The target is a prenyltransferase alpha-alpha toroid domain-containing protein from a Candidatus Bathyarchaeota archaeon, possibly just one domain of it.

Target sequence: MLLKETLDYVRACEKPYGGFTVVPNTSTPYMEHVYYGVSTLNLLGGRLKYPNQTTELVLKCQNANSGFARSDVGISTFEDTFYAVSILKTIEERWLFA

Starting minibinder: MKKIKIKLKINKKKQKGGSESENLLTAHLNLMAISLLSTEDKEEAKKIVEKYSKIVKKHKKKNGGIDPTVEEFVKKLGKLFLS

Predicted complex (target, then binder):
Amino acid sequence: MLLKETLDYVRACEKPYGGFTVVPNTSTPYMEHVYYGVSTLNLLGGRLKYPNQTTELVLKCQNANSGFARSDVGISTFEDTFYAVSILKTIEERWLFA
Amino acid sequence: MKKIKIKLKINKKKQKGGSESENLLTAHLNLMAISLLSTEDKEEAKKIVEKYSKIVKKHKKKNGGIDPTVEEFVKKLGKLFLS
């Protein structure tokens, strides 16, 4: 019951174009928020509604040096690169299907 | 059963700015992250972490120190892929 309410809340923050936001408007999902949303769902035994869209969002953030930025127009950082590979690892291991 | 593979970029375009030594180190560490993501074998992942830890150690010795974010990144990647 409590677990279901938490999952429903986190799922309500998931965007159909991929990622998560903490604000209900149409602002860009940033890598750290995607990381926390994905990590919370993984911890609680849930799954993404839009795993393909979230994967595509993360890949758009990859820069020419193979690192990842917080958005598709940012400069890569080690922190965002860690978030991105953690997200992609979780999605690939748990949630992607052919 | 089919599994959809995530496509990853390697050396799409040379980066401008920064020192040549730091750009090279950054490229190595980004490659470390990509290599770990592509590896499913824990023993191979351990060898990757060891390889890149040696690269960081060599850079630290050559330059008399290293940005602590580099050491933290290597540590966090190790925890993620070896735990």
């Amino acid at each position: 019951m409590l677990l279901k309410e938490t999952l429903d809340y986190v799922r309500a923050c998931e965007k159909p174009y991929g990622g998560f936001t903490v604000v209900p408007n149409t602002s860009t999902p940033y890598m750290e928020h995607v990381y926390y949303g994905v990590s919370t769902l993984n911890l609680l035994g849930g799954r993404l509604k839009y795993p393909n869209q979230t994967t595509e969002l993360v890949l758009k953030c990859q820069n020419a040096n193979s690192g990842f930025a917080r958005s598709d127009v940012g400069i890569s950082t080690f922190e965002d690169t860690f978030y991105a590979v953690s997200i992609l690892k979780t999605i690939e291991e748990r949630w992607l299907f052919a | 059963m089919k599994k959809i593979k995530i496509k990853l970029k390697i050396n799409k375009k040379k980066q401008k700015g920064g020192s040549e030594s730091e750009n090279l180190l950054t490229a190595h560490l980004n490659l470390m992250a990509i290599s770990l993501l592509s590896t499913e074998d824990k023993e191979e992942a351990k060898k990757i972490v060891e390889k890149y830890s040696k690269i960081v150690k060599k850079h630290k010795k050559k330059n008399g120190g290293i940005d602590p974010t580099v050491e933290e990144f290597v540590k966090k990647l190790g925890k993620l892929f070896l735990s």

All structures and binding outcomes here are computer predictions, not measurements.

What happens when the binder takes L8->H in a loop, N30->F in helix 1 and K76->R in helix 3?

Prediction: Computed binding goes up, and all three edits are kept. N30 hydrogen-bonded to the target's N65 backbone and touched S66 and G67. F30 trades that bond for a broad fit against target N65–G67, S76–F78 and T81. H8 only grazes the target, and R76, like the lysine, rests on its F82. The ring's wider coverage is the likeliest, though unproven, cause.

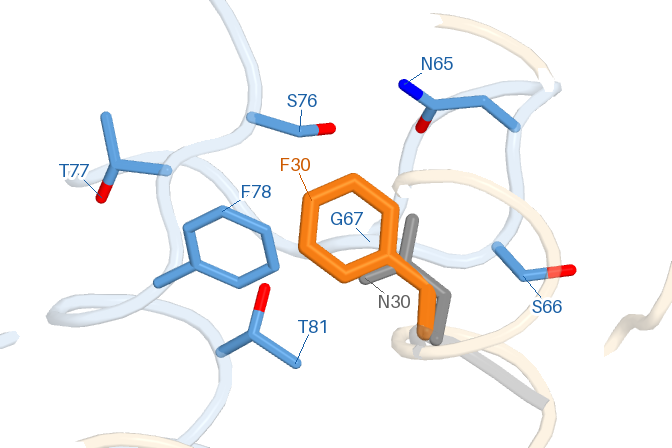
Binder N30->F beside target N65–G67, S76–F78 and T81, with the old side chain gray, the new one orange and the target blue. Here and below, any dashes link polar atoms that lie close in one sampled model; a bond that most other predictions lack is treated as absent in the text.

How does the binder fare with K9->A in the loop and F81->E in helix 3?

Prediction: It falls far behind, with no reliable docked structure. K9 only brushed target A64–S66, whereas F81 lay against V85 and K89. Putting a charge beside the nonpolar valine is plausibly the costlier edit.

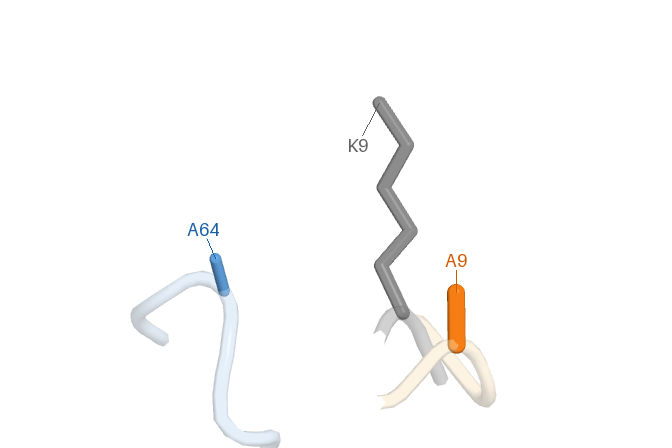
Binder K9->A near target A64.

What about I4->H in the loop, I34->L in helix 1 and R76->A?

Prediction: A much weaker binder is expected. I4 nestled among target T55, L59, L88 and L96, while the more polar H4 finds no lasting contact. Residue 34 shifts from target F68 to S66, A76 still touches F82, and binder K7 loses its backbone hydrogen bond to Q62. The blame may be shared.

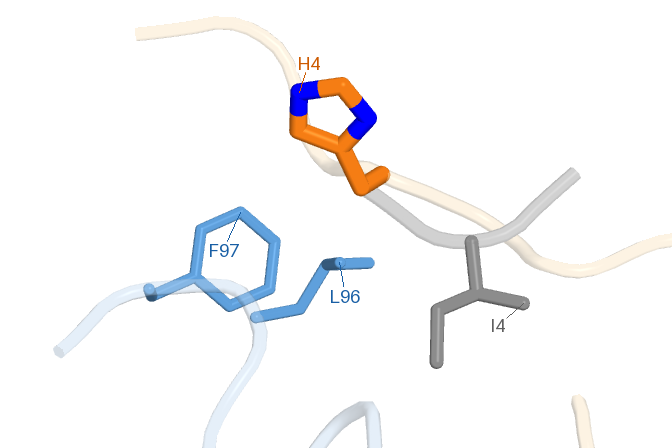
Binder I4->H near target L96 and F97, with the old binder overlaid on the new pose.

Do F30->T and F81->D help or hurt?

Prediction: They are expected to hurt badly, and the binder cannot be placed with confidence. Small polar side chains probably cannot replace the rings that covered the target's N65–G67 and S76–F78 stretches and its V85.

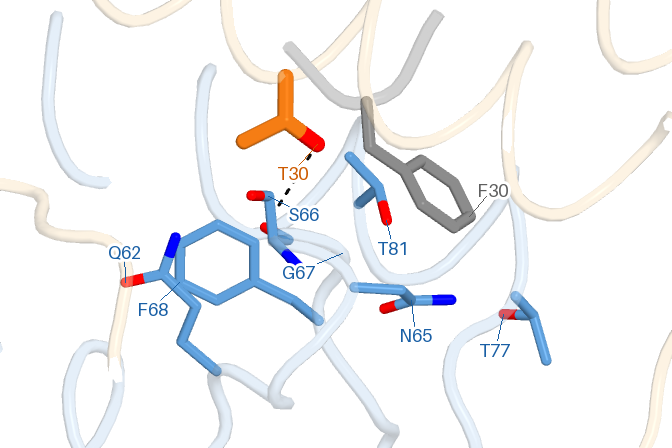
Binder F30->T near target N65–F68, T77 and T81.

What follows from I6->V in the loop together with F30->L?

Prediction: Computed binding drops sharply. L30 keeps target N65, G67, F78 and T81 but misses S66, S76 and T77. V6 gains target F68 while binder I34 loses it. Being nonpolar may not be enough at position 30 without a ring's breadth.

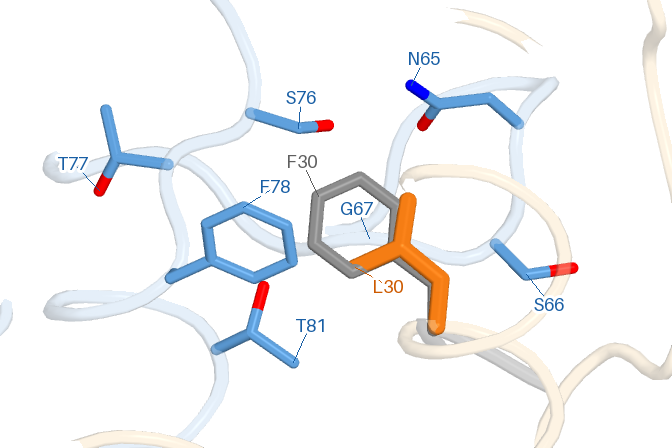
Binder F30->L against target N65–G67, S76–F78 and T81.

Where do I4->Y and, in helix 1, L31->Q leave the design?

Prediction: It comes out about level, and neither edit is kept. Y4 gives up isoleucine's nonpolar cluster and only skims target T55 and E92, Q31 brushes S66, and binder K7 loses its bond to Q62. The contacts do not explain why this costs so little.

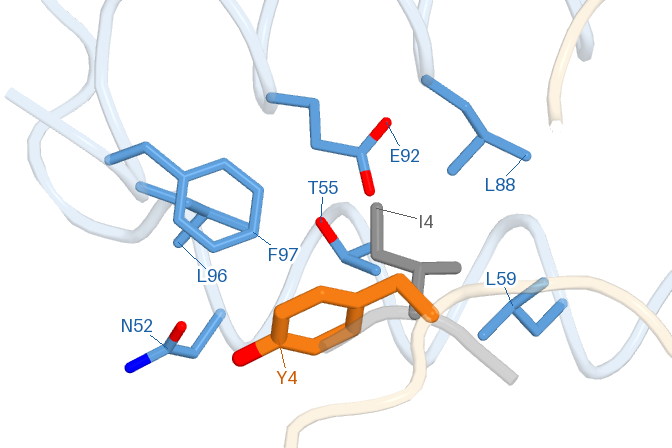
Binder I4->Y near target T55, L59, L88, E92 and L96.

What if I6->D joins L29->I in helix 1 and L77->F in helix 3?

Prediction: This variant trails by a wide margin and has no dependable pose. I6 lay near target L59 and L88, poor company for a charge. L29 leaned on target F78, and L77 grazed F82 and V85, so changes of shape there could also matter.

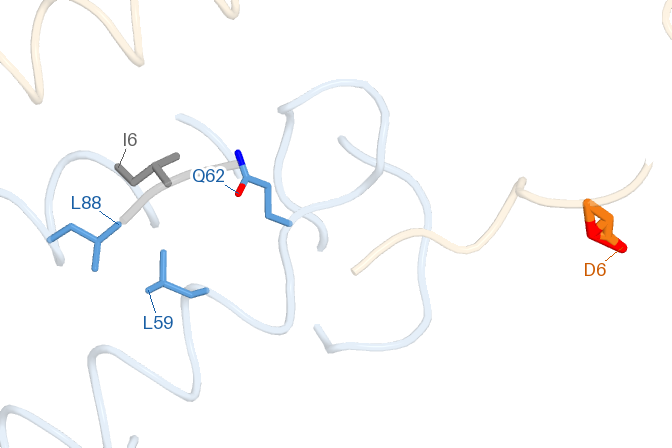
Binder I6->D near target L59, Q62 and L88, with the variant overlaid on the earlier pose.

How do three helix 1 edits, T26->D, F30->V and L37->V, play out?

Prediction: They are expected to hurt greatly, leaving the docking uncertain. T26 touched target F78, F30 covered its broad patch, and L37 reached L88 and K89. A charge and two shorter side chains probably strip away too much nonpolar contact.

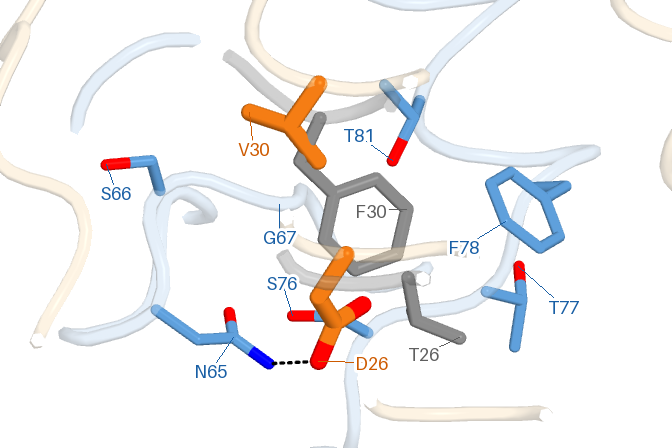
Binder F30->V and T26->D near target N65–G67, S76–F78 and T81.

What is the effect of K5->H in the loop with F73->L in helix 3?

Prediction: Computed binding plunges, and no trustworthy complex emerges. K5 hardly met target L59, but F73 spanned F78, T81 and F82. Losing a ring between two target rings is the more likely cause.

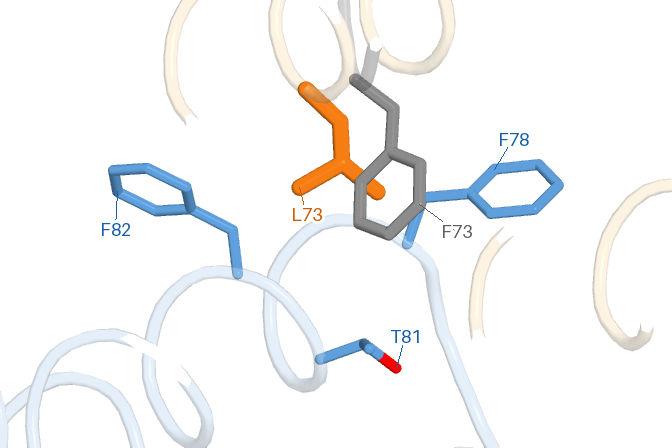
Binder F73->L beside target F78, T81 and F82.

And L37->V paired with L77->M?

Prediction: The variant is expected to be a weaker binder. V37 touches target V85 instead of L88 and K89, and M77 also settles on V85. Valine may be too short to reach leucine's former partners.

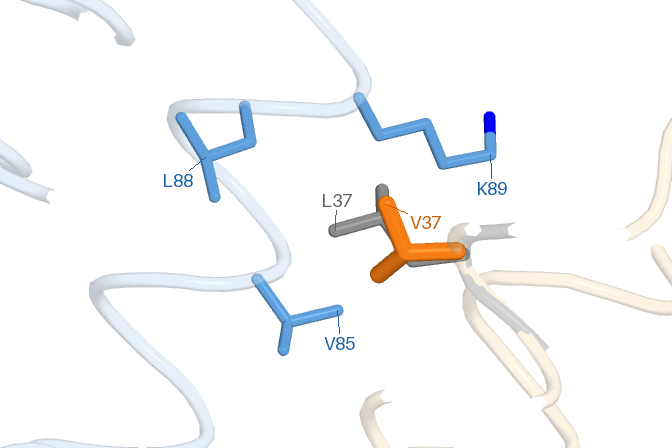
Binder L37->V beside target V85, L88 and K89.

What comes of L31->N with L37->F?

Prediction: The pair comes out ahead and joins the best design so far. L31 had no stable contact, whereas N31 hydrogen-bonds to target S66. F37 meets L88 and K89 with a larger nonpolar face than leucine. Binder I4 also gains a backbone hydrogen bond to E92 while leaving L59, and I6 replaces I34 against F68.

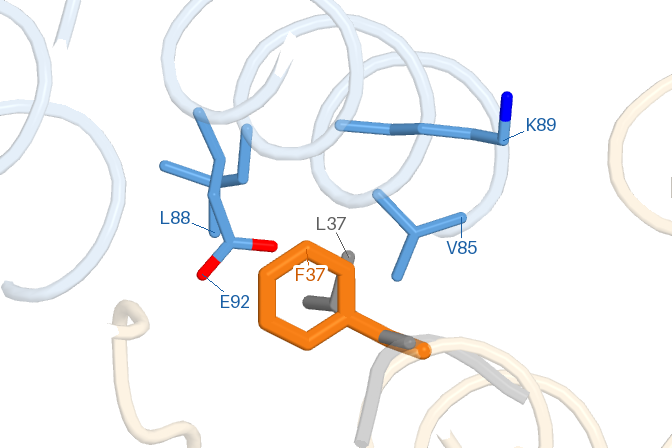
Binder L37->F beside target V85, L88, K89 and E92.

Now what do K7->R in the loop and N31->L do?

Prediction: Computed binding hardly moves, so the best design so far stands. R7 retains the bond to target Q62, which uses the binder's backbone. L31 loses the hydrogen bond to S66, hinting that F37 mattered more than N31 in the previous gain.

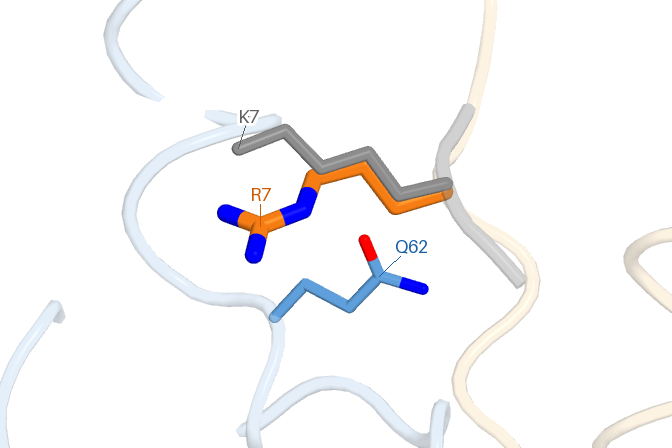
Binder K7->R beside target Q62.

How does a variant with K9->P and F81->L compare?

Prediction: It lands far behind. P9 still touches target A64 but loses Q62 and the backbone hydrogen bond to S66, perhaps because proline has no amide hydrogen. L81 keeps target V85 and K89, though with less bulk. Binder A33 and I34 also lose contacts.

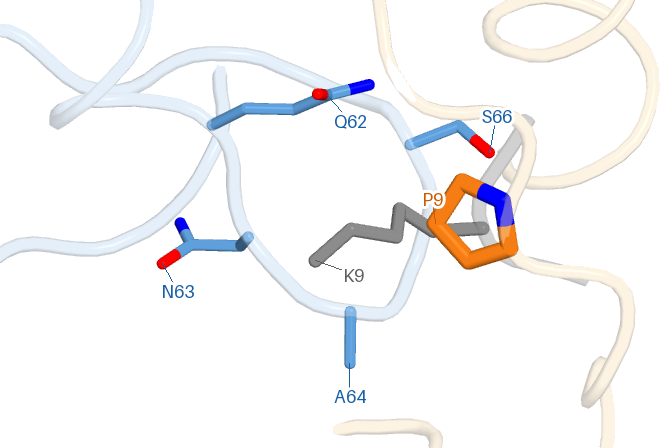
Binder K9->P beside target Q62, N63, A64 and S66.

What results from F30->S, F37->Y and, in helix 3, T69->L?

Prediction: A far weaker binder is expected. S30 merely skims target G67, F78 and T81. L69 loses threonine's faint touch on F78, and binder T26 and A70's predecessor at that position, V70, leave it too. Y37 keeps L88 and K89 and adds a hydrogen bond to E92, apparently too little to offset the missing ring at 30.

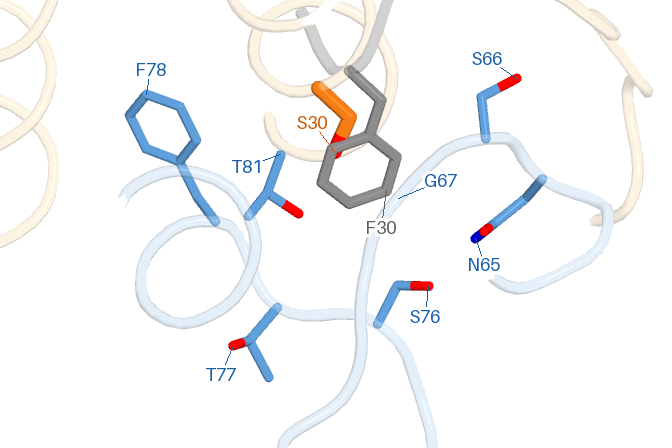
Binder F30->S against target N65–G67, S76–F78 and T81.

What do V70->A and G78->K, both in helix 3, bring?

Prediction: They are expected to help, and both are carried forward. A70 touches target F78 as valine did, and binder residue 78 has no persistent contact before or after. Contacts leave the gain unexplained, though both new residues favor a helix more than the old ones.

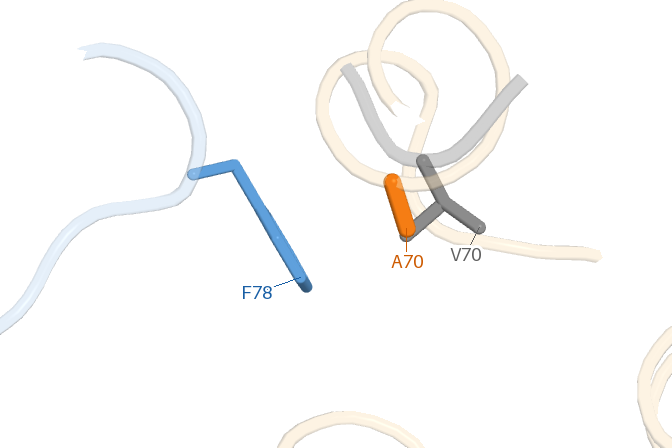
Binder V70->A beside target F78.

What happens with F30->L and F73->Y?

Prediction: Computed binding goes down, and the edits are dropped. L30 holds only target G67 and T81. Y73 keeps F78 and hydrogen-bonds to E79 but leaves T81 and F82, while binder R76 forms a salt bridge with E79. The new polar links seem not to repay the lost packing.

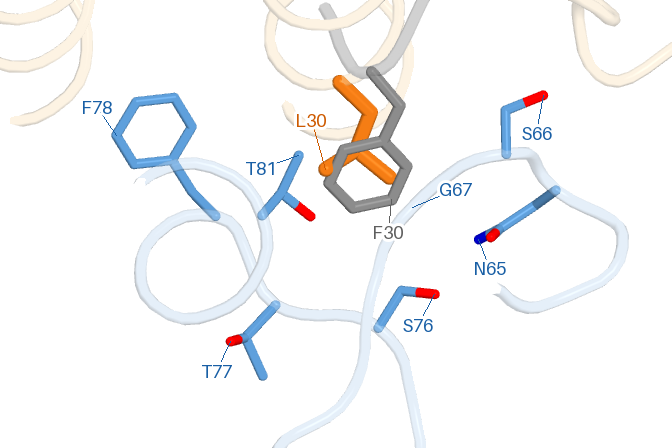
Binder F30->L against target N65–G67, S76–F78 and T81.

The best design overall carries L8->H, N30->F, L31->N, L37->F, V70->A, K76->R and G78->K. It has a confidently modelled interface and is predicted to bind far better than the start.

Final sequence: MKKIKIKHKINKKKQKGGSESENLLTAHLFNMAISLFSTEDKEEAKKIVEKYSKIVKKHKKKNGGIDPTAEEFVKRLKKLFLS

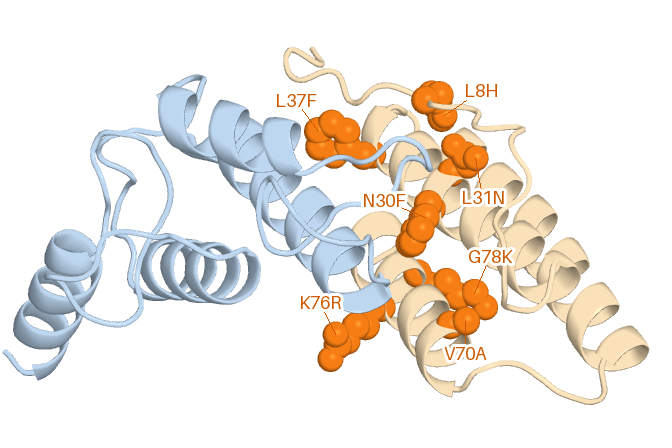
The final complex, with the target pale blue, the binder pale orange and side chains changed from the start as orange spheres.

Against this target, the predictions favor four binder phenylalanines: F30 across target N65–G67, S76–F78 and T81; F73 against F78, T81 and F82; F37 on L88 and K89; and F81 on V85 and K89. Binder T26, L29 and A70 surround target F78, while R76 and L80 cover F82. In the loop, nonpolar I4 and I6 meet target L88, although tyrosine appears tolerated at 4. Backbone hydrogen bonds from binder residues 3 and 4 to E92, 7 to Q62 and 9 to S66 fasten that loop, and the bond from binder N31 looks optional.

The predictions disfavor smaller side chains at the four ring positions, acidic residues facing nonpolar patches, proline at 9 and trading broad packing for isolated polar bonds. Since every variant combines edits, these single-position lessons remain inferences.